A phenylalanine on a helix near the C-terminal end was the landmark of this site, lying among leucine and valine side chains with basic residues close by. The target was an EF-hand domain-containing protein from Micromonas, possibly a single domain of it.

Target sequence: MGCLISKETPTNAPAGRGPSALDVAQLKSYRDLFNRLDKNKDGKLTARELQEGALRELEFEATAKECKVLVDEVTSTGEVEFSEFLTVMCTGVGPAEEVLLRRFNSVRNKLKYHSADLVAVAG

Starting minibinder: SESLKRIRKLFKSGSLSAMAAIMRIFTELLDELEEILEKEGGEEEKKKEERMFDTVLEMYQIFKFFFVLRERRRRRRRR

A model of the two together, with the target as the first chain:
Amino acid sequence: MGCLISKETPTNAPAGRGPSALDVAQLKSYRDLFNRLDKNKDGKLTARELQEGALRELEFEATAKECKVLVDEVTSTGEVEFSEFLTVMCTGVGPAEEVLLRRFNSVRNKLKYHSADLVAVAG
Amino acid sequence: SESLKRIRKLFKSGSLSAMAAIMRIFTELLDELEEILEKEGGEEEKKKEERMFDTVLEMYQIFKFFFVLRERRRRRRRR
């Protein structure tokens, strides 16, 4: 039983540059990545977790010093919260990224049409 | 994995042009994935294709995270 009356769904806020512009699949992928990097499951990323995640997922050897410096660019506490992670991921990199993101969405839609339609109708 | 080595080498260079080159590699990976999707396959092939897509996307997201913060740091430390 929830405290809220069912009025959450009818309202659509206009999309800005912020997290509310993300679709559900994008947000889920950001959450999945963040959770994979957050090994101790405290909901925050340390510089060490970032370093280890980059090595594990990409075989990319970032130094501990660099990871500490980068974490400090996002937060003053020494640990990155998911909202801060999202803010970084919502930063535009340029027109080439816009093209690439459209390609990701196009491929995702092709995957979706092959796999997910039956679940969406169960209303 | 060979694409991962190319991305890793380019990212170590640390320049904005390296990020554009990395984006082209991701585009190539997506082109390859899209060709695989055109082939008919069973349920196992479809799950593999979804995992490949998720992997490529997460790889890009990790590189973007490092790149954006490197650029913020570099601009703040300008003398």

That phenylalanine was the target's F104. The 79-residue binder met it with helices 2 and 3, and helix 3 ran on across a hydrophobic patch formed by the target's L50, L70, F85, V88 and M89. Each candidate was made by mutating the incumbent, the best binder so far, and was compared with it. All structures and binding changes here were computed, not observed.

## Candidate 1

The F53Y/V56L/I62L variant showed improved predicted binding. On binder helix 3, Y53 kept the old ring's packing against the target's F104, V107, R108 and L111 and added a hydrogen bond to the F104 backbone. L56 still touched F104, while L62 exchanged the target's L33 for its L37. The new bond plausibly helped, though no mutation was tested alone. All three were carried forward.

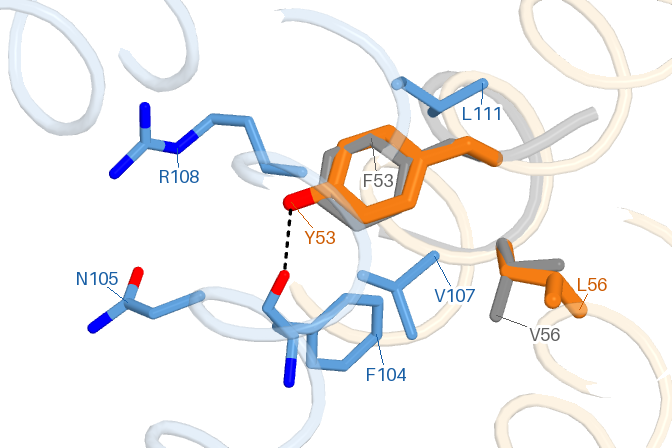
F53Y and V56L near the target's F104, V107, R108 and L111, with old side chains gray, new ones orange and target residues blue. Each close-up shows one of several predicted models, with close polar atoms joined by dashes; a bond that most other predictions lack is treated as absent in the text.

## Candidate 2

What E58Y/V68F/R70A did, basically, was reduce predicted binding. Along helix 3, Y58 packed against the target's L33 and R36 but gave up the salt bridge to R36, and A70 lost the one to the target's E66. F68 additionally reached the target's V93, which apparently did not compensate.

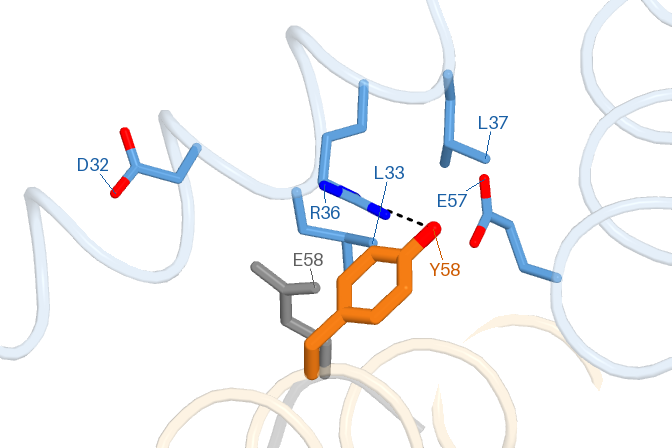
E58Y beside the target's L33, R36 and E57.

## Candidate 3

D31N/E38Y/R73H had essentially no effect on modelled binding. On helix 2, N31 replaced a salt bridge to the target's R103 with a hydrogen bond, and Y38 gave up another to the target's K110. H73 gained a hydrogen bond to the target's E73. Neither lost charge pair seemed indispensable, but the incumbent stayed.

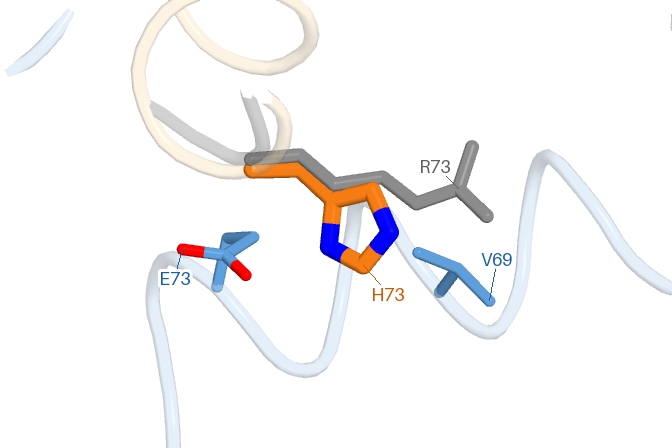
R73H with the target's V69 and E73.

## Candidate 4

The K12E/F26E/F67Y variant showed about the same predicted binding. Position 12, on helix 1, barely reached the target with either charge. E26 largely lost the ring's packing on the target's L100, while Y67 still met the target's V93. The binder's F26 therefore looked dispensable in this combination.

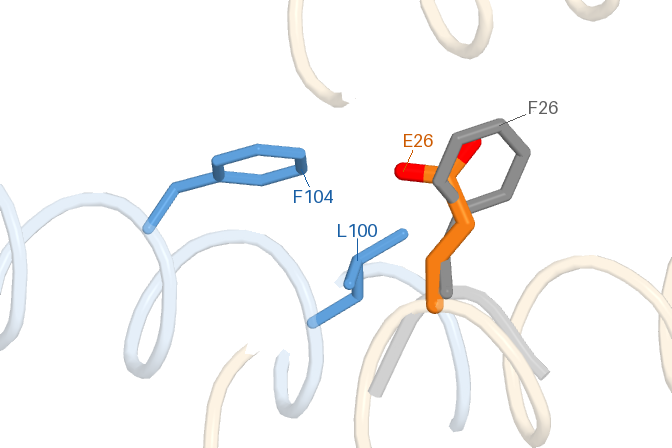
F26E near the target's L100 and F104.

## Candidate 5

K46F basically left computed binding as it was. This helix 3 lysine had touched the target's H114, and the ring also reached L111 and S115. Extra contact at this edge of the site brought no clear benefit.

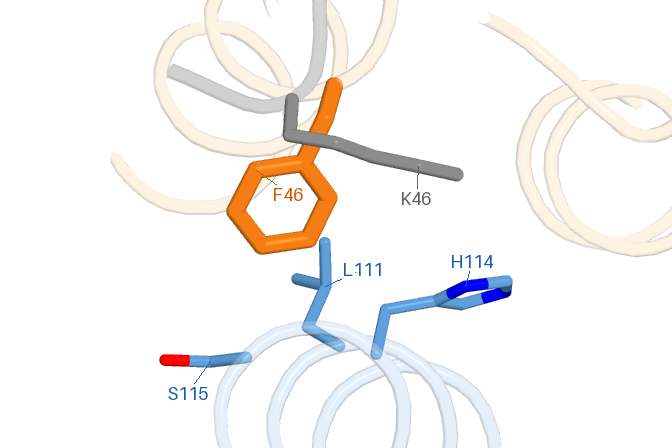
K46F beside the target's L111, H114 and S115.

## Candidate 6

E34D/Y53Q/L57Q greatly weakened predicted binding, and the pose shifted. D34 kept its salt bridges to the target's R103 and K110 but lost its packing. Q53 lost the target's F104 and V107, along with the backbone hydrogen bond, while Q57 still touched F104. Placing two polar amides by a hydrophobic surface was a likely cause.

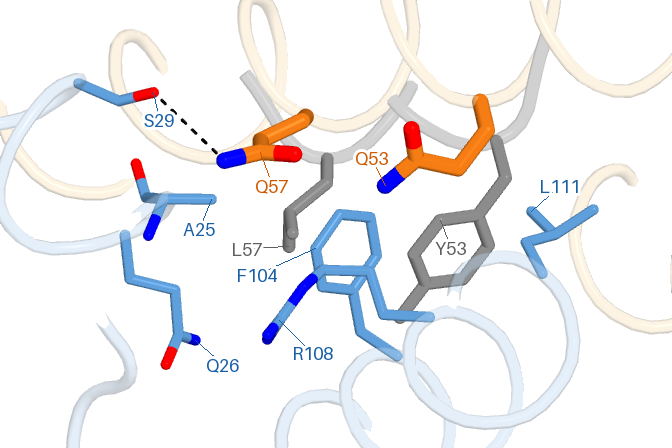
Y53Q and L57Q near the target's S29, F104, R108 and L111, with the old binder laid onto the new pose.

## Candidate 7

The Q61S/F65Y/R73K variant showed reduced binding in the model. In helix 3, the short S61 lost the hydrogen bond to the target's S29 and the contact with M89, and K73 let go of the target's E73. Y65 kept the target's L50, F85, V88 and M89 as neighbours, but brought a hydroxyl into that nonpolar pocket.

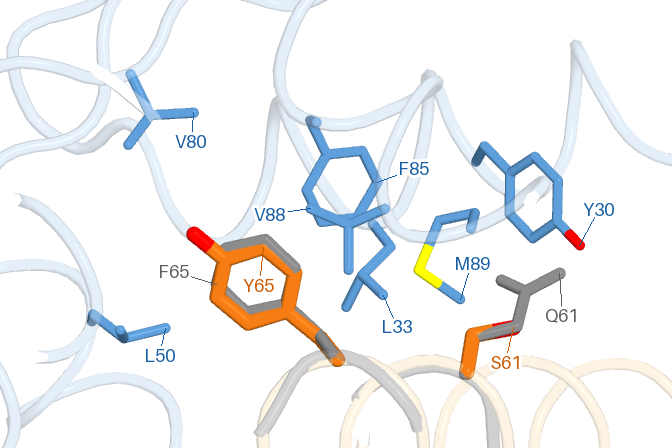
F65Y and Q61S among the target's Y30, L50, F85, V88 and M89.

## Candidate 8

What L37Q/F65Y/R73E did was lower predicted binding. Q37, on helix 2, traded packing on the target's L111 for contact with K110 and a hydrogen bond to the V107 backbone. E73 barely met the target's like-charged E73. Y65 again kept its neighbours, and its presence in both weaker candidates suggested, without proving, a cost for burying the hydroxyl.

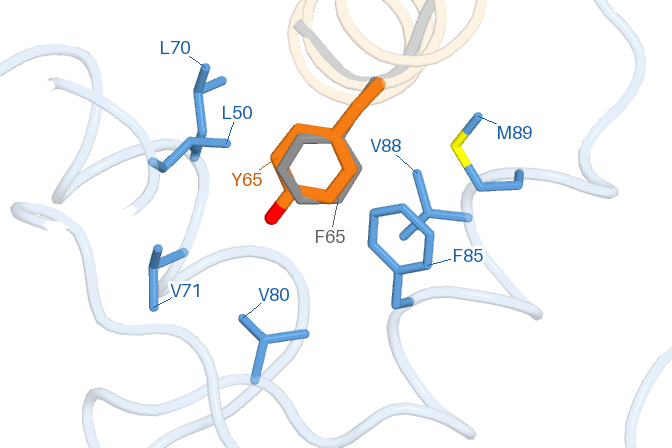
F65Y among the target's L50, F85, V88 and M89.

## Candidate 9

L56I/F65R/L69H severely weakened predicted binding, leaving no reliable pose from which to read contacts. The original side chains had rested on the target's F104, its hydrophobic pocket, and its L70 and V88, respectively. A charge at 65 and a polar ring at 69 probably suited those oily surroundings poorly.

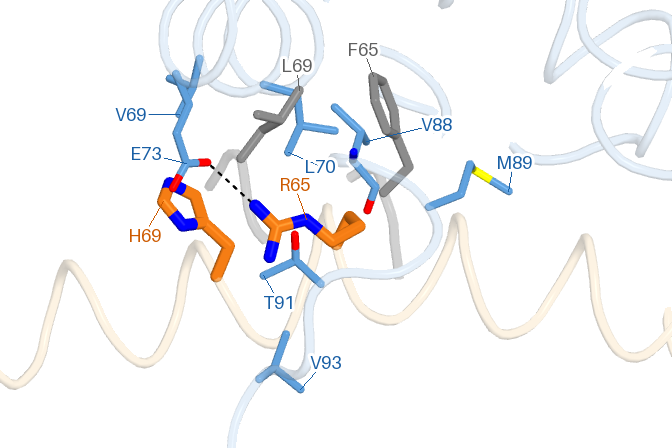
F65R and L69H near the target's L70, V88 and M89.

## Candidate 10

The K12S/E34R/L37F variant showed essentially unchanged predicted binding. S12 remained marginal. R34 lost the salt bridges to the target's R103 and K110 and sat near R103's like charge, while F37 spread from the target's L111 onto K110 and H114. The added packing may have offset the poorer electrostatics.

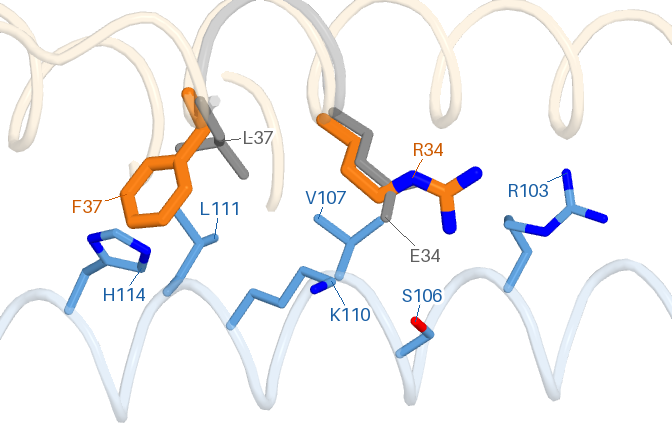
E34R and L37F along the target's R103, K110, L111 and H114.

## Candidate 11

E38N/Y53I/R70N cut computed binding sharply. N38 and N70 lost salt bridges to the target's K110 and E66. I53 stayed hydrophobic but lost the target's R108 and the hydrogen bond to the F104 backbone, and the binder's Y60 also left F104. As with glutamine, this hinted that position 53 needed a large ring.

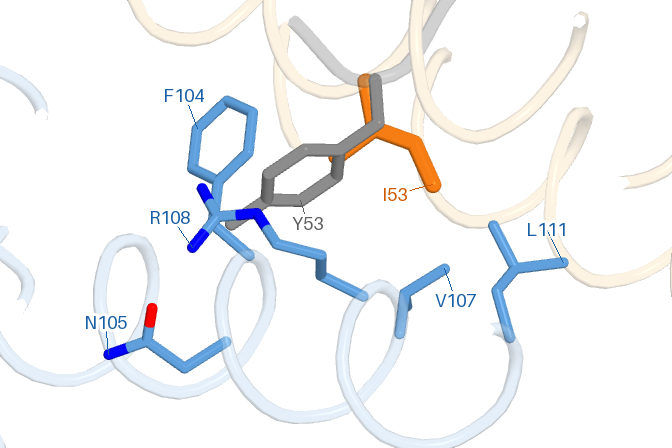
Y53I against the target's F104, V107, R108 and L111.

## Candidate 12

E58R improved predicted binding. The glutamate had paired with the target's R36 while lying near its like-charged E57. Arginine reversed this, pairing with E57 and packing against R36 despite their shared charge. Elsewhere, the binder's L37 gained a backbone hydrogen bond to the target's H114. The gain belonged to this lone mutation, perhaps because arginine supplied both a charge pair and a long packing surface. It joined the incumbent.

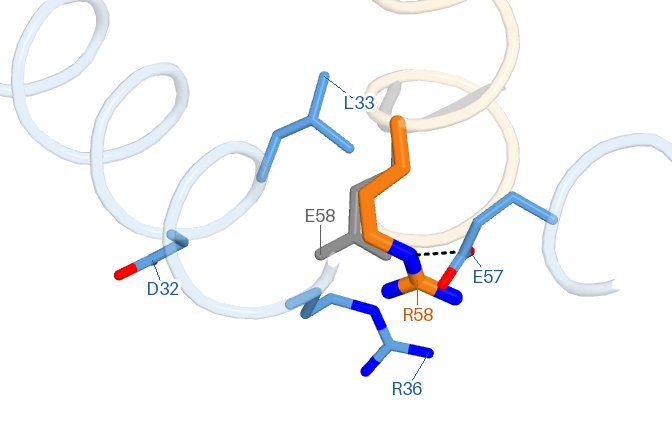
E58R with the target's L33, R36 and E57.

## Candidate 13

The F63Y/F66R/F67M variant showed greatly reduced predicted binding. In helix 3, Y63 lost the target's L58, while M67 retained the target's V93. F66 had nestled among the target's L50, A54, A62, C67 and L70, but R66 touched only F60. Vacating that hydrophobic cavity was the likeliest explanation.

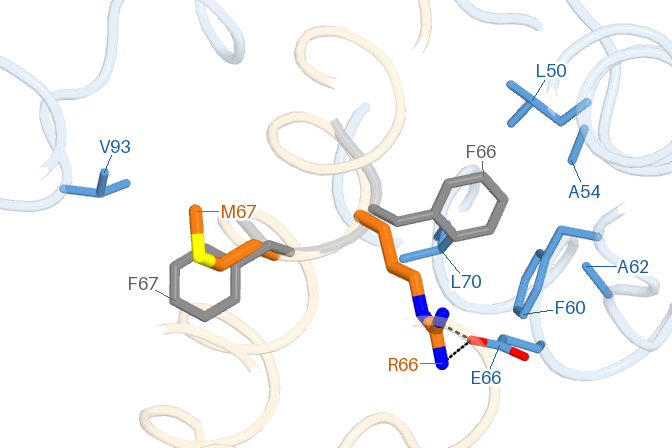
F66R and F67M near the target's L50, A54, F60, L70 and V93.

## Candidate 14

What F11I/E50H/F67L did was reduce modelled binding. On helix 1, I11 kept the target's F60 and added L58. H50 packed more fully on the target's L111, and L67 still met V93. The binder's F63 lost the target's L58, but the contacts offered no clear explanation.

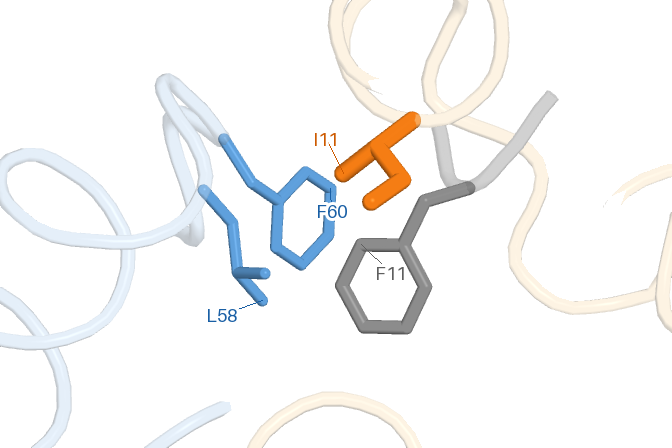
F11I by the target's L58 and F60, with the old binder laid onto the new pose.

## Candidate 15

R8Y/E38D/K46F had little effect on predicted binding. Y8, on helix 1, gave up a salt bridge to the target's E59 and a hydrogen bond to the L58 backbone. D38 preserved the pairing with the target's K110. F46 again broadened its contacts without an overall gain.

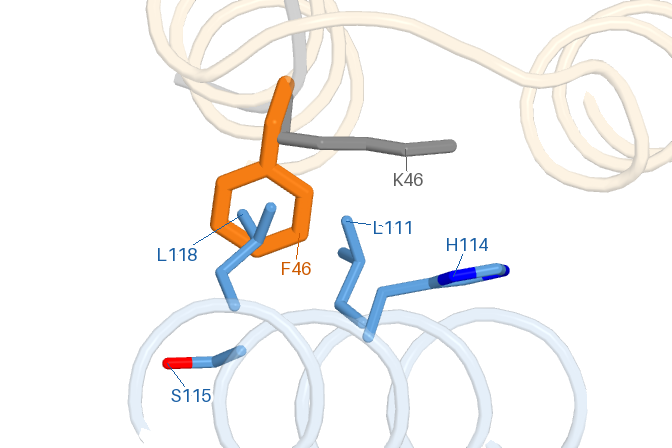
K46F beside the target's L111, H114, S115 and L118.

## Candidate 16

The G41P/Q61E/F63N variant showed stronger predicted binding. P41, in the loop between helices 2 and 3, made no lasting target contact, though proline may have stiffened the turn. E61 kept the hydrogen bond to the target's S29 and added packing there, while N63 still touched the target's L58. These small contact changes did not single out a cause. All three were carried forward.

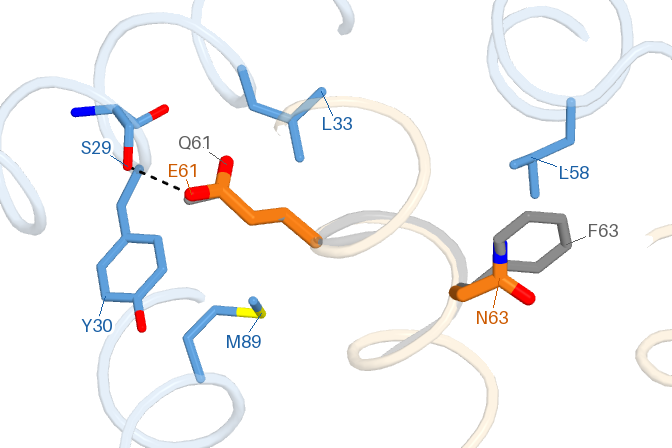
Q61E and F63N near the target's S29, Y30, L58 and M89.

## Candidate 17

F11I/Y60H/L69A reduced predicted binding drastically, and no dependable pose emerged. The binder's F11 had touched the target's L58 and F60. Its Y60 had hydrogen-bonded to the target's E97 and packed on L100 and F104, and its L69 had covered the target's L70 and V88. Shrinking all three side chains probably removed too much packing.

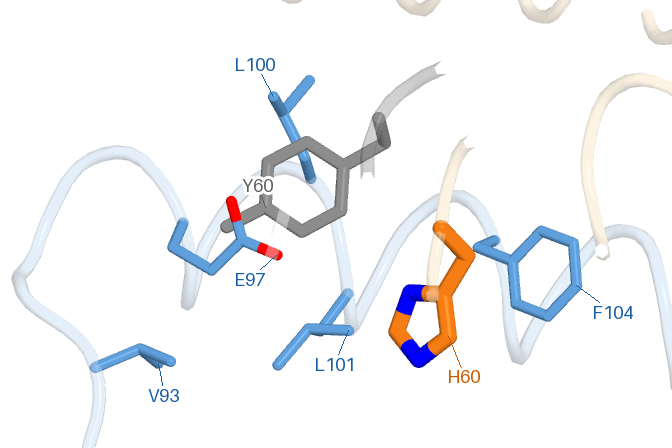
Y60H near the target's E97, L100 and F104.

## What the predictions favored

The best design was candidate 16, carrying G41P/F53Y/V56L/E58R/Q61E/I62L/F63N. Its predicted binding was far better than the start's, with a confidently modelled interface.

Final sequence: SESLKRIRKLFKSGSLSAMAAIMRIFTELLDELEEILEKEPGEEEKKKEERMYDTLLRMYELNKFFFVLRERRRRRRRR

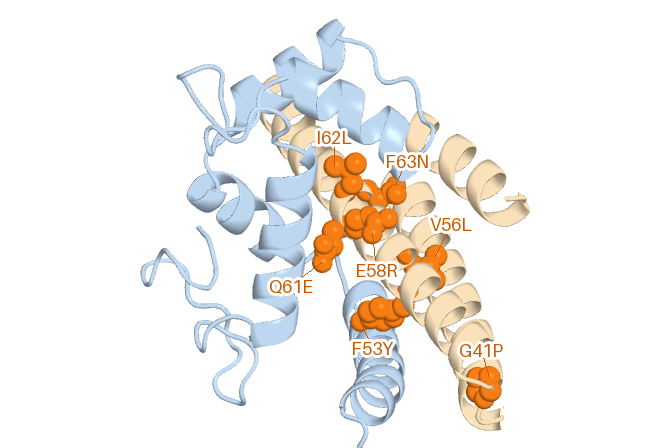
The final complex, with the target pale blue, the binder pale orange and side chains that differ from the start as orange spheres.

The predictions favored a binder that covered two hydrophobic areas. Around the target's F104, they favored tyrosines at binder positions 53 and 60, each combining packing with a hydrogen bond, and leucine at 57. In the patch around the target's L50, L70 and V88, they favored nonpolar F65, F66 and L69 on the binder. These preferences were inferred from combined mutations.

Among polar contacts, the firmest evidence was for arginine at binder position 58, facing the target's E57. The predictions also leaned toward glutamate at 61, reaching the target's S29, and arginine at 70, paired with the target's E66. Binder positions 12, 31, 38 and 46 appeared more forgiving. The changes to avoid were charges or polar groups in the hydrophobic patch and smaller side chains at 53, 60 or 69.